Engineer: A tryptophan sits in a loop of the target, among several other aromatic residues. What is this protein, and how does the binder meet it? Here are the sequences.

Target: MLQYLLWENKKMTYSALDIAKYVINHEHLQDREISNLRLQKLLYFIQAKVLIKTGNPCFDDEMQAWEFGPVVPVVYHEYKIFGGMDITDEFLIPHITREISSCIIEMLDDCANYPTFQLVNITHAQSPWKNARAKGDKSIITIESIKDYFKKKPA

Starting binder: MEESLEEEIRRLLRELMASGKSPRAAREIDSLMGLMFVLAGGDPEFERAMSPAARARYRRVREIAARSQ

Structure prediction before any mutation:
């Protein structure tokens, strides 16, 4: 079945907004607070984890090197109304495959013990942000730069 | 002649990060950095019309910075 094989080869990505809704909902279920800034750091680490585990990005939305680390601007603008406060929106949970949601949940649990400023500091030390930042404020962080950095991390 | 809101927030952030060692201090650093993040996003209308909730959070951070001196 040629159509079936073509569909199996089709790379599936989510919108970063849907991933953000999933993340916010999950953090609320865990009684964890989440601000717009924290959400941006989590999206970066989730993208990295999915890239390494599956070979494909979780979302294709553009990511940029802002002053306080990587940002997905479309997500930033959605939640900027909260200012620096925790996001209190509630959502219908987007459908996300078990493979991707497992990556998300594992990453969220790994990050749970870090205050947001420490996550920011971690991103400032990594080449995807540093290299994009050297080109100017809000320069694009490519998927390739994320994959290259996290693939080469020594054990 | 007066320190802008952004400059004041950056100064308070530096002071808290230099002194903060506790989980409470970490939460207040996170709060202030989150506010700076939104201001640095380049929305001058947001700065002038800061929501009541954002203003209340800013006041709490200032109080903690004053005590952590």
């Amino acid at each position: 079945m040629l159509q079936y094989l073509l569909w199996e080869n089709k790379k599936m990505t989510y919108s970063a907004l849907d991933i953000a809704k999933y993340v916010i909902n999950h953090e609320h279920l865990q009684d964890r607070e989440i601000s717009n800034l924290r959400l941006q750091k989590l999206l970066y680490f989730i993208q990295a984890k999915v890239l390494i585990k599956t070979g494909n990005p979780c979302f294709d939305d553009e990511m940029q090197a802002w002053e306080f680390g990587p940002v997905v601007p479309v997500v930033y603008h959605e939640y900027k109304i909260f200012g620096g406060m925790d996001i209190t929106d509630e959502f219908l949970i987007p459908h996300i495959t078990r493979e991707i949601s497992s990556c998300i949940i594992e990453m969220l649990d790994d990050c749970a013990n870090y205050p947001t400023f420490q996550l920011v500091n971690i991103t400032h030390a990594q080449s995807p942000w540093k290299n994009a930042r050297a080109k100017g404020d809000k320069s694009i962080i490519t998927i390739e730069s994320i994959k290259d950095y996290f693939k080469k991390k020594p054990a | 002649m007066e320190e802008s809101l952004e400059e004041e927030i950056r100064r308070l952030l530096r002071e808290l990060m230099a002194s903060g060692k506790s989980p409470r201090a970490a939460r207040e650093i996170d709060s202030l950095m989150g506010l700076m993040f939104v201001l640095a996003g380049g929305d001058p209308e947001f700065e002038r019309a800061m929501s009541p909730a954002a203003r209340a959070r800013y006041r709490r951070v200032r109080e903690i910075a004053a005590r952590s001196q």

Analyst: It is a Treponema protein containing a SocA domain, a type II toxin-antitoxin system antitoxin. All structures and outcomes here come from computation, not from experiment. The 69-residue minibinder binds mainly through helix 2 in the model. Its Phe37 lies against the target's Trp66, Phe68 and Tyr76, while its Asp30 hydrogen-bonds to the backbone of target Thr116 and Phe117.

Engineer: What does mutating the binder's phenylalanine 46 to asparagine do?

Analyst: Predicted affinity is essentially unchanged. Either side chain, on helix 3, only grazes target Lys80, so the ring seems to contribute little. The starting sequence remains the working design.

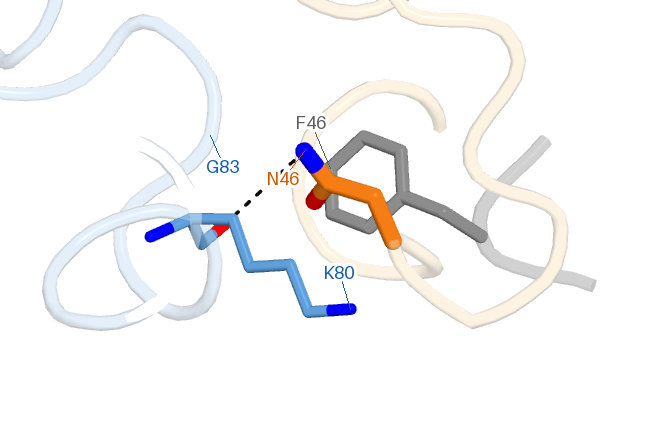
Phenylalanine 46 to asparagine near Lys80 and Gly83, with the old side chain gray, the new one orange and target residues blue. Throughout, dashed lines are the polar contacts of just the one model drawn; the text follows the consensus of the predictions, so the two can differ.

Engineer: And glycine 41 to alanine?

Analyst: That is expected to enhance affinity, and it becomes the working design. Glycine on helix 2 hardly reaches the target, whereas alanine rests against its Trp66 and Tyr76 and makes a backbone hydrogen bond to its Lys138. The methyl probably fills a small gap and steadies the helix.

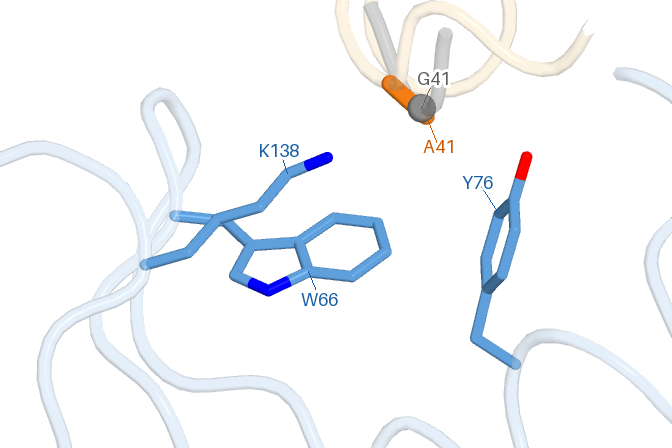
Glycine 41 to alanine beside target Trp66, Tyr76 and Lys138.

Engineer: How about glycine 34 to asparagine with alanine 54 to leucine?

Analyst: This candidate is a better predicted binder, so both mutations carry forward. Where glycine only skims the surface, Asn34 on helix 2 hydrogen-bonds to target Ser35 and the Gly84 backbone. Leu54 on helix 4 has no lasting contact. That points toward the asparagine, though the two are not separated.

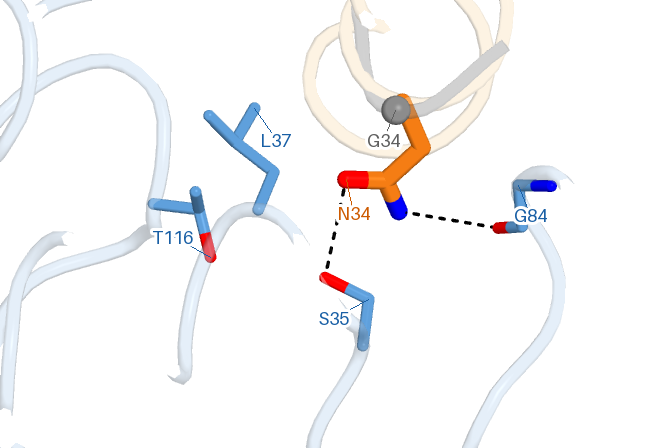
Glycine 34 to asparagine among target Ser35, Leu37, Gly84 and Thr116.

Engineer: What about alanine 25 to arginine?

Analyst: Predicted affinity is lower, and the mutation is dropped. Neither residue at this helix 2 position engages the target. Elsewhere, binder Met17 lets go of target Asn121, but the contacts offer no direct explanation.

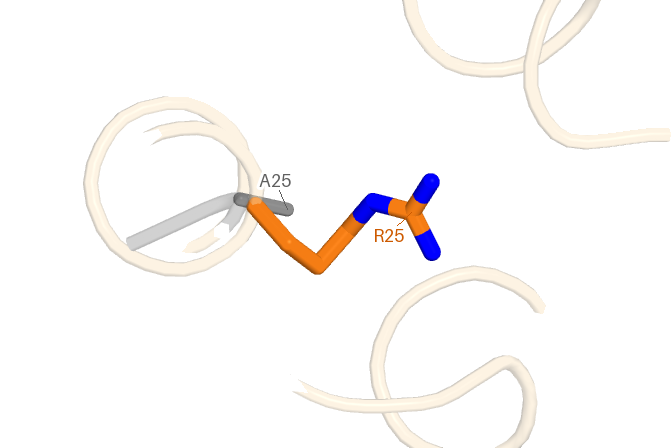
Alanine 25 to arginine, with no target residue close enough to draw.

Engineer: Take methionine 1 to serine, methionine 17 to glutamate, glycine 20 to proline and aspartate 30 to asparagine.

Analyst: The result is expected to be a much weaker binder and is set aside. Loop positions 1 and 20 stay clear of the target. On helix 1, Glu17 loses methionine's contact with target Asn121, and binder Arg10 loses its salt bridge to target Glu67. Asn30 keeps its backbone hydrogen bonds, although a neutral amide may accept them less strongly than a carboxylate. No single mutation can be blamed.

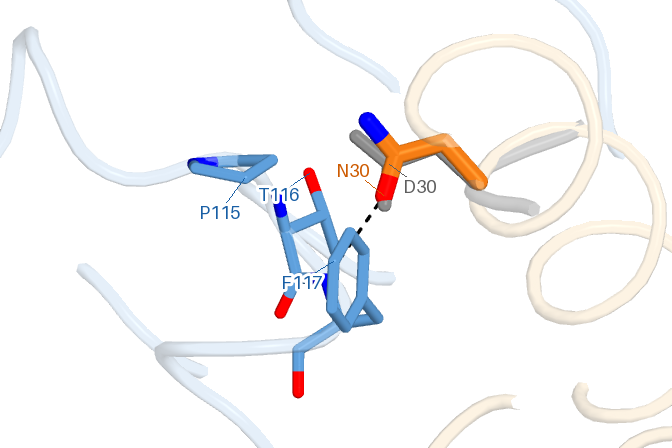
Aspartate 30 to asparagine at target Pro115, Thr116 and Phe117.

Engineer: And alanine 26 to arginine, aspartate 30 to asparagine, phenylalanine 37 to leucine and isoleucine 64 to alanine?

Analyst: Predicted affinity is far lower, so the working design stands. No reliable binding arrangement emerges. Leucine may underfill the aromatic pocket around binder Phe37, and arginine may crowd target Pro115, which Ala26 touches. Asp30 also loses its charge, while Ile64 on helix 4 has no contact to lose.

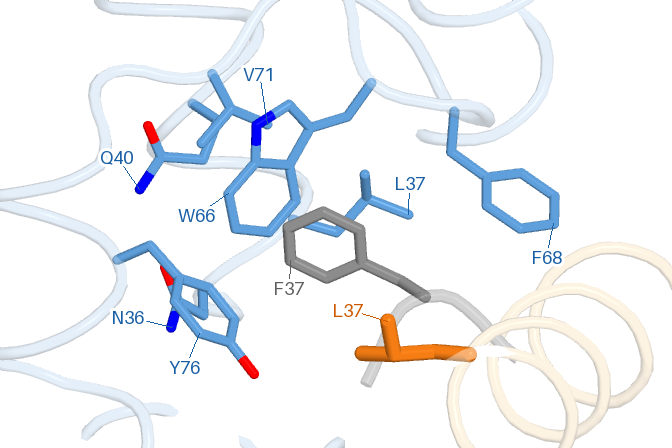
Phenylalanine 37 to leucine, overlaid on the earlier pose, near target Trp66, Phe68, Val71 and Tyr76.

Engineer: What follows from isoleucine 29 to leucine plus methionine 50 to glutamine?

Analyst: The pair is expected to reduce affinity and is not kept. Leu29 on helix 2 leans on target Phe117 just as isoleucine does, and loop position 50 stays off the target. A salt bridge from binder Arg27 to target Glu33 disappears, for no evident reason.

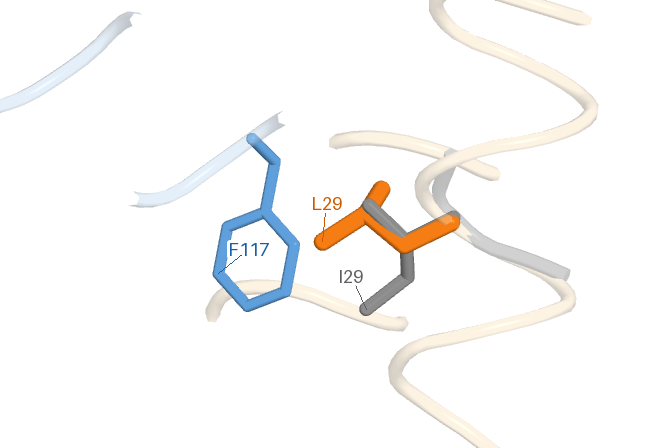
Isoleucine 29 to leucine against target Phe117.

Engineer: Consider arginine 10 to tyrosine, alanine 26 to serine, phenylalanine 37 to tyrosine and alanine 41 to valine.

Analyst: That is a much poorer predicted binder, and it is discarded. Its placement is too uncertain to read new contacts. Tyr10 cannot form the salt bridge with target Glu67, and Ser26 puts a polar group by target Pro115. The added hydroxyl at 37 and branching at 41 could both crowd target Trp66 and Tyr76.

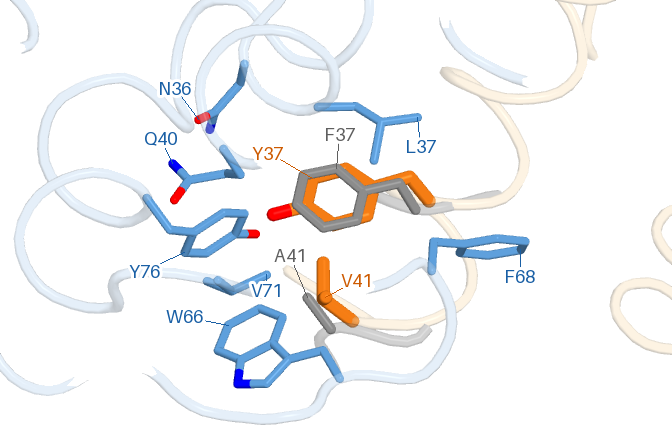
Phenylalanine 37 to tyrosine and alanine 41 to valine near target Trp66, Phe68 and Tyr76.

Engineer: What does methionine 50 to glutamine do alone?

Analyst: Predicted affinity is lower, so it is left out. Neither side chain holds the target, yet binder Arg27 again loses target Glu33. The effect looks indirect, and it could account for the earlier loss alongside Leu29.

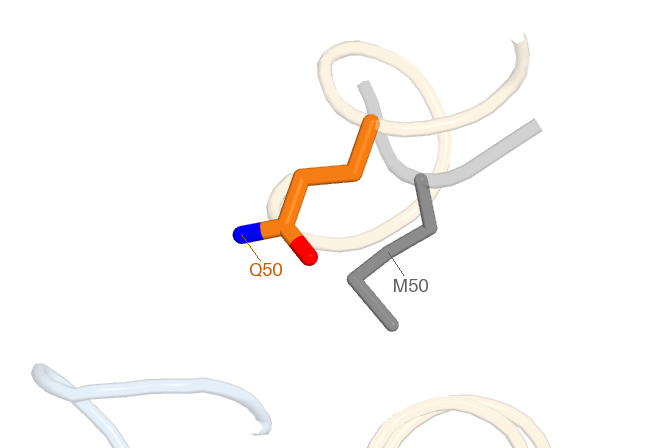
Methionine 50 to glutamine, with no target residue near enough to show.

Engineer: Now alanine 40 to threonine, phenylalanine 46 to asparagine, methionine 50 to glutamine and arginine 57 to glutamine?

Analyst: This is expected to be a stronger binder and becomes the working design. Arg57 on helix 4 has no stable partner, but Gln57 hydrogen-bonds to the backbone of target Phe82 and Gly84 and lies against Met85. Thr40 on helix 2 loosens contact with target Glu67 and Phe68, Asn46 gives up contact with target Lys80 and Ile81, and Gln50 stays detached. An amide suits exposed backbone, so Gln57 is a plausible contributor, though it is not isolated.

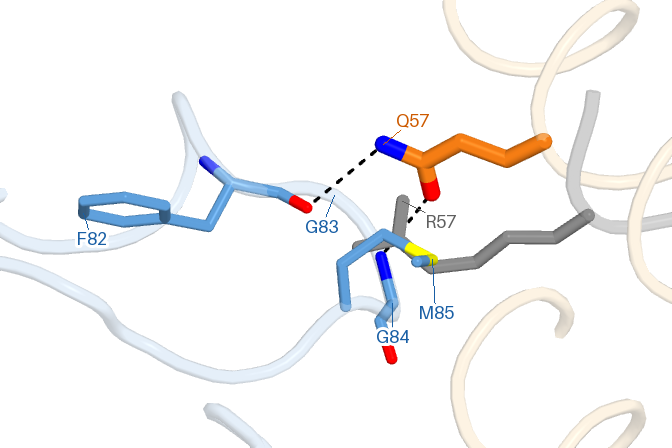
Arginine 57 to glutamine, with the old binder overlaid on the new pose, beside target Phe82, Gly83, Gly84 and Met85.

Engineer: How do leucine 35 to glutamate, alanine 41 to glutamate, leucine 54 to tyrosine and glutamine 57 to histidine fare?

Analyst: They are expected to reduce affinity sharply, and none is kept. Glu41 gains a hydrogen bond to target Tyr76 and a salt bridge to Lys80, but the binder shifts, perhaps to accommodate it. His57 loses glutamine's backbone bonds, while Glu35 and Tyr54 merely brush the target. New polar contacts evidently do not guarantee a better interface.

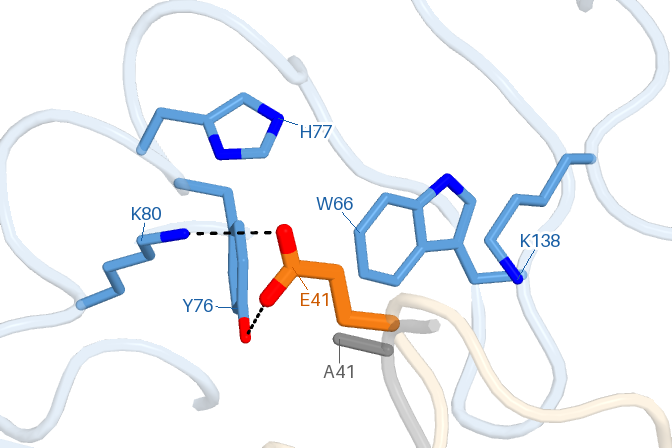
Alanine 41 to glutamate among target Trp66, Tyr76, His77, Lys80 and Lys138.

Engineer: And glycine 20 to proline, alanine 25 to arginine, methionine 33 to phenylalanine and alanine 53 to arginine?

Analyst: Predicted affinity is higher, and all four enter the working design. Phe33 on helix 2 meets the same target residues as methionine, namely Leu37, Phe68, Phe117 and Val120, and its rigid ring may fill that greasy patch better. Arg53 on helix 4 newly reaches the backbone of target Ile81. Binder Asp43 gains target Tyr76, and binder Glu45 pairs with target Lys80. Pro20 and Arg25 make no contact, and the credit cannot be divided.

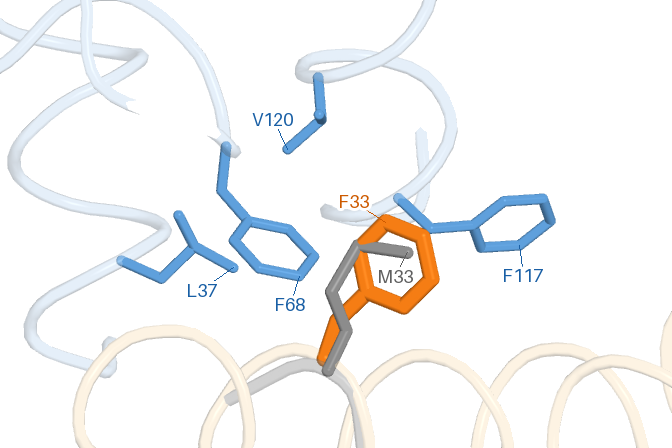
Methionine 33 to phenylalanine against target Leu37, Phe68, Phe117 and Val120.

Engineer: What about isoleucine 29 to histidine, aspartate 30 to isoleucine, asparagine 34 to alanine and glutamate 45 to arginine?

Analyst: This candidate is a far poorer predicted binder and goes no further. It finds no dependable position on the target. The side chains of Ile30 and Ala34 cannot hydrogen-bond, His29 brings polarity to target Phe117, and Arg45 replaces attraction to target Lys80 with likely repulsion.

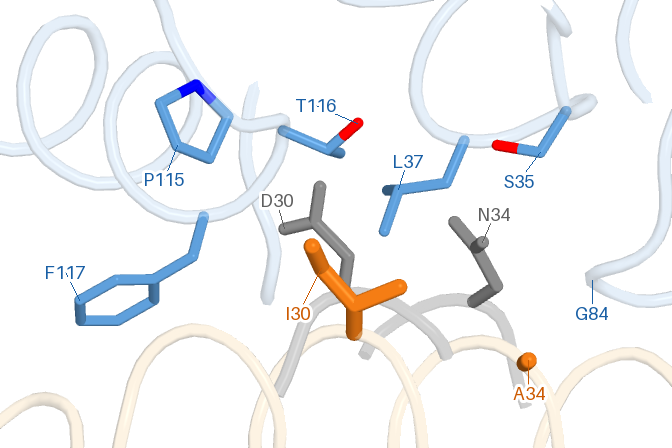
Aspartate 30 to isoleucine and asparagine 34 to alanine near target Ser35, Gly84, Thr116 and Phe117.

Engineer: Take valine 38 to tryptophan, alanine 41 to serine, leucine 54 to asparagine and glutamine 57 to alanine.

Analyst: It is expected to be a weaker binder, so the working design holds. Trp38 on helix 2 finds only target Gly83, as valine does, and Ser41 adds a hydrogen bond to target Tyr76. However, Asn54 loses target Gly83 and Ala57 loses the backbone bonds, so a looser helix 4 may be responsible.

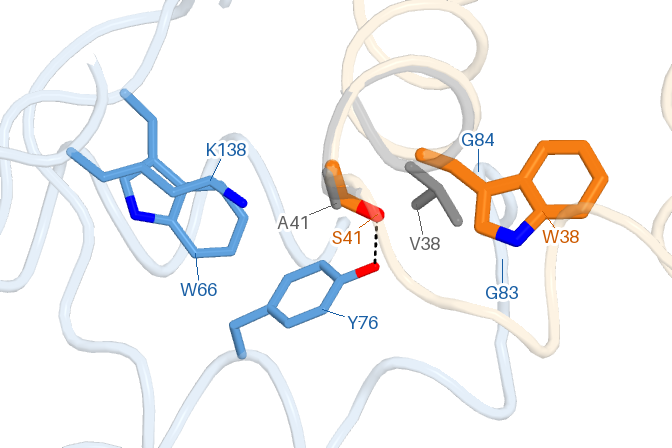
Alanine 41 to serine and valine 38 to tryptophan near target Trp66, Tyr76, Gly83 and Lys138.

Engineer: And aspartate 30 to asparagine, phenylalanine 37 to tryptophan, aspartate 43 to asparagine and glutamate 45 to asparagine?

Analyst: Predicted affinity is much lower, with no trustworthy pose, and the set is dropped. Tryptophan may be too bulky for the pocket. Neutralizing binder Asp43 and Glu45 removes the charges that pair with target Lys80, and position 30 again loses its carboxylate.

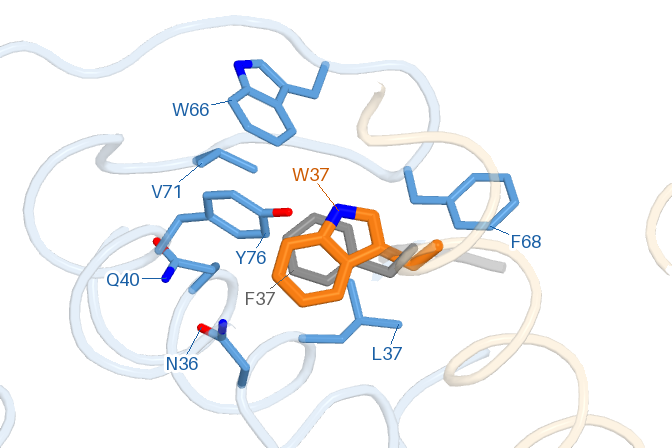
Phenylalanine 37 to tryptophan among target Leu37, Trp66, Phe68, Val71 and Tyr76.

Engineer: What of asparagine 34 to glycine, valine 38 to leucine, arginine 53 to glutamate and glutamine 57 to valine?

Analyst: They are expected to reduce affinity greatly and are not adopted. Gly34 gives up target Ser35, Leu38 only skims target Tyr76 and Gly83, and Glu53 and Val57 both disengage. Much of the grip on target Ile81 through Met85 is gone, which probably explains the loss.

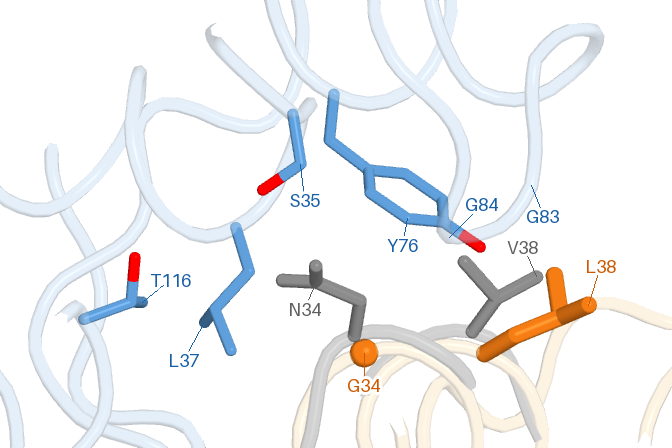
Asparagine 34 to glycine and valine 38 to leucine near target Ser35, Tyr76, Gly83 and Gly84.

Engineer: Which design comes out best overall?

Analyst: The working design that gains Phe33 and Arg53. It is a far better predicted binder than the start, with a confidently modelled interface.

Final binder: MEESLEEEIRRLLRELMASPKSPRRAREIDSLFNLMFVLTAGDPENERAQSPRLRAQYRRVREIAARSQ

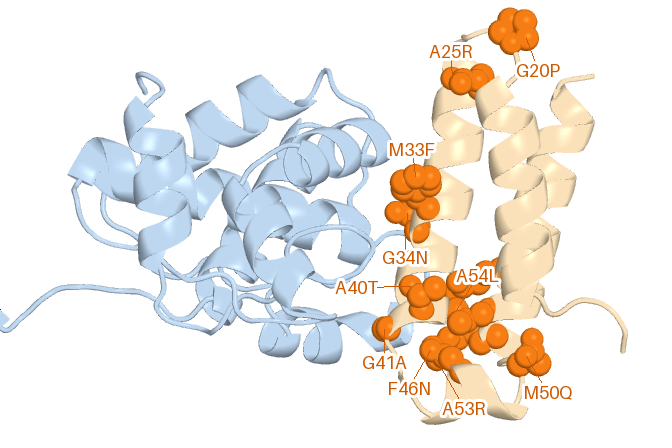
The final complex, with the target pale blue, the binder pale orange and side chains that differ from the start as orange spheres.

Engineer: So what does this target want from a binder?

Analyst: The predictions favor a hydrophobic face on helix 2. Binder Phe33 and Ile29 cover target Phe117, Phe37 sits by target Trp66 and Tyr76, and a small alanine at 41 fits beside those same rings.

Around that face, they favor polar groups that meet the target's backbone: binder Asp30 at Thr116 and Phe117, Arg53 at Ile81, and Gln57 at Phe82 and Gly84. Binder Asn34 bonds to target Ser35, acids at 43 and 45 complement target Lys80, and binder Arg10 pairs with target Glu67.

They disfavor candidates that replace Phe37 or Asp30, enlarge Ala41, remove the acids facing target Lys80, or strip the hydrogen-bonding groups from 34, 53 and 57. Those warnings come from combined mutations, so each is less certain than the predicted benefit of alanine over glycine at 41.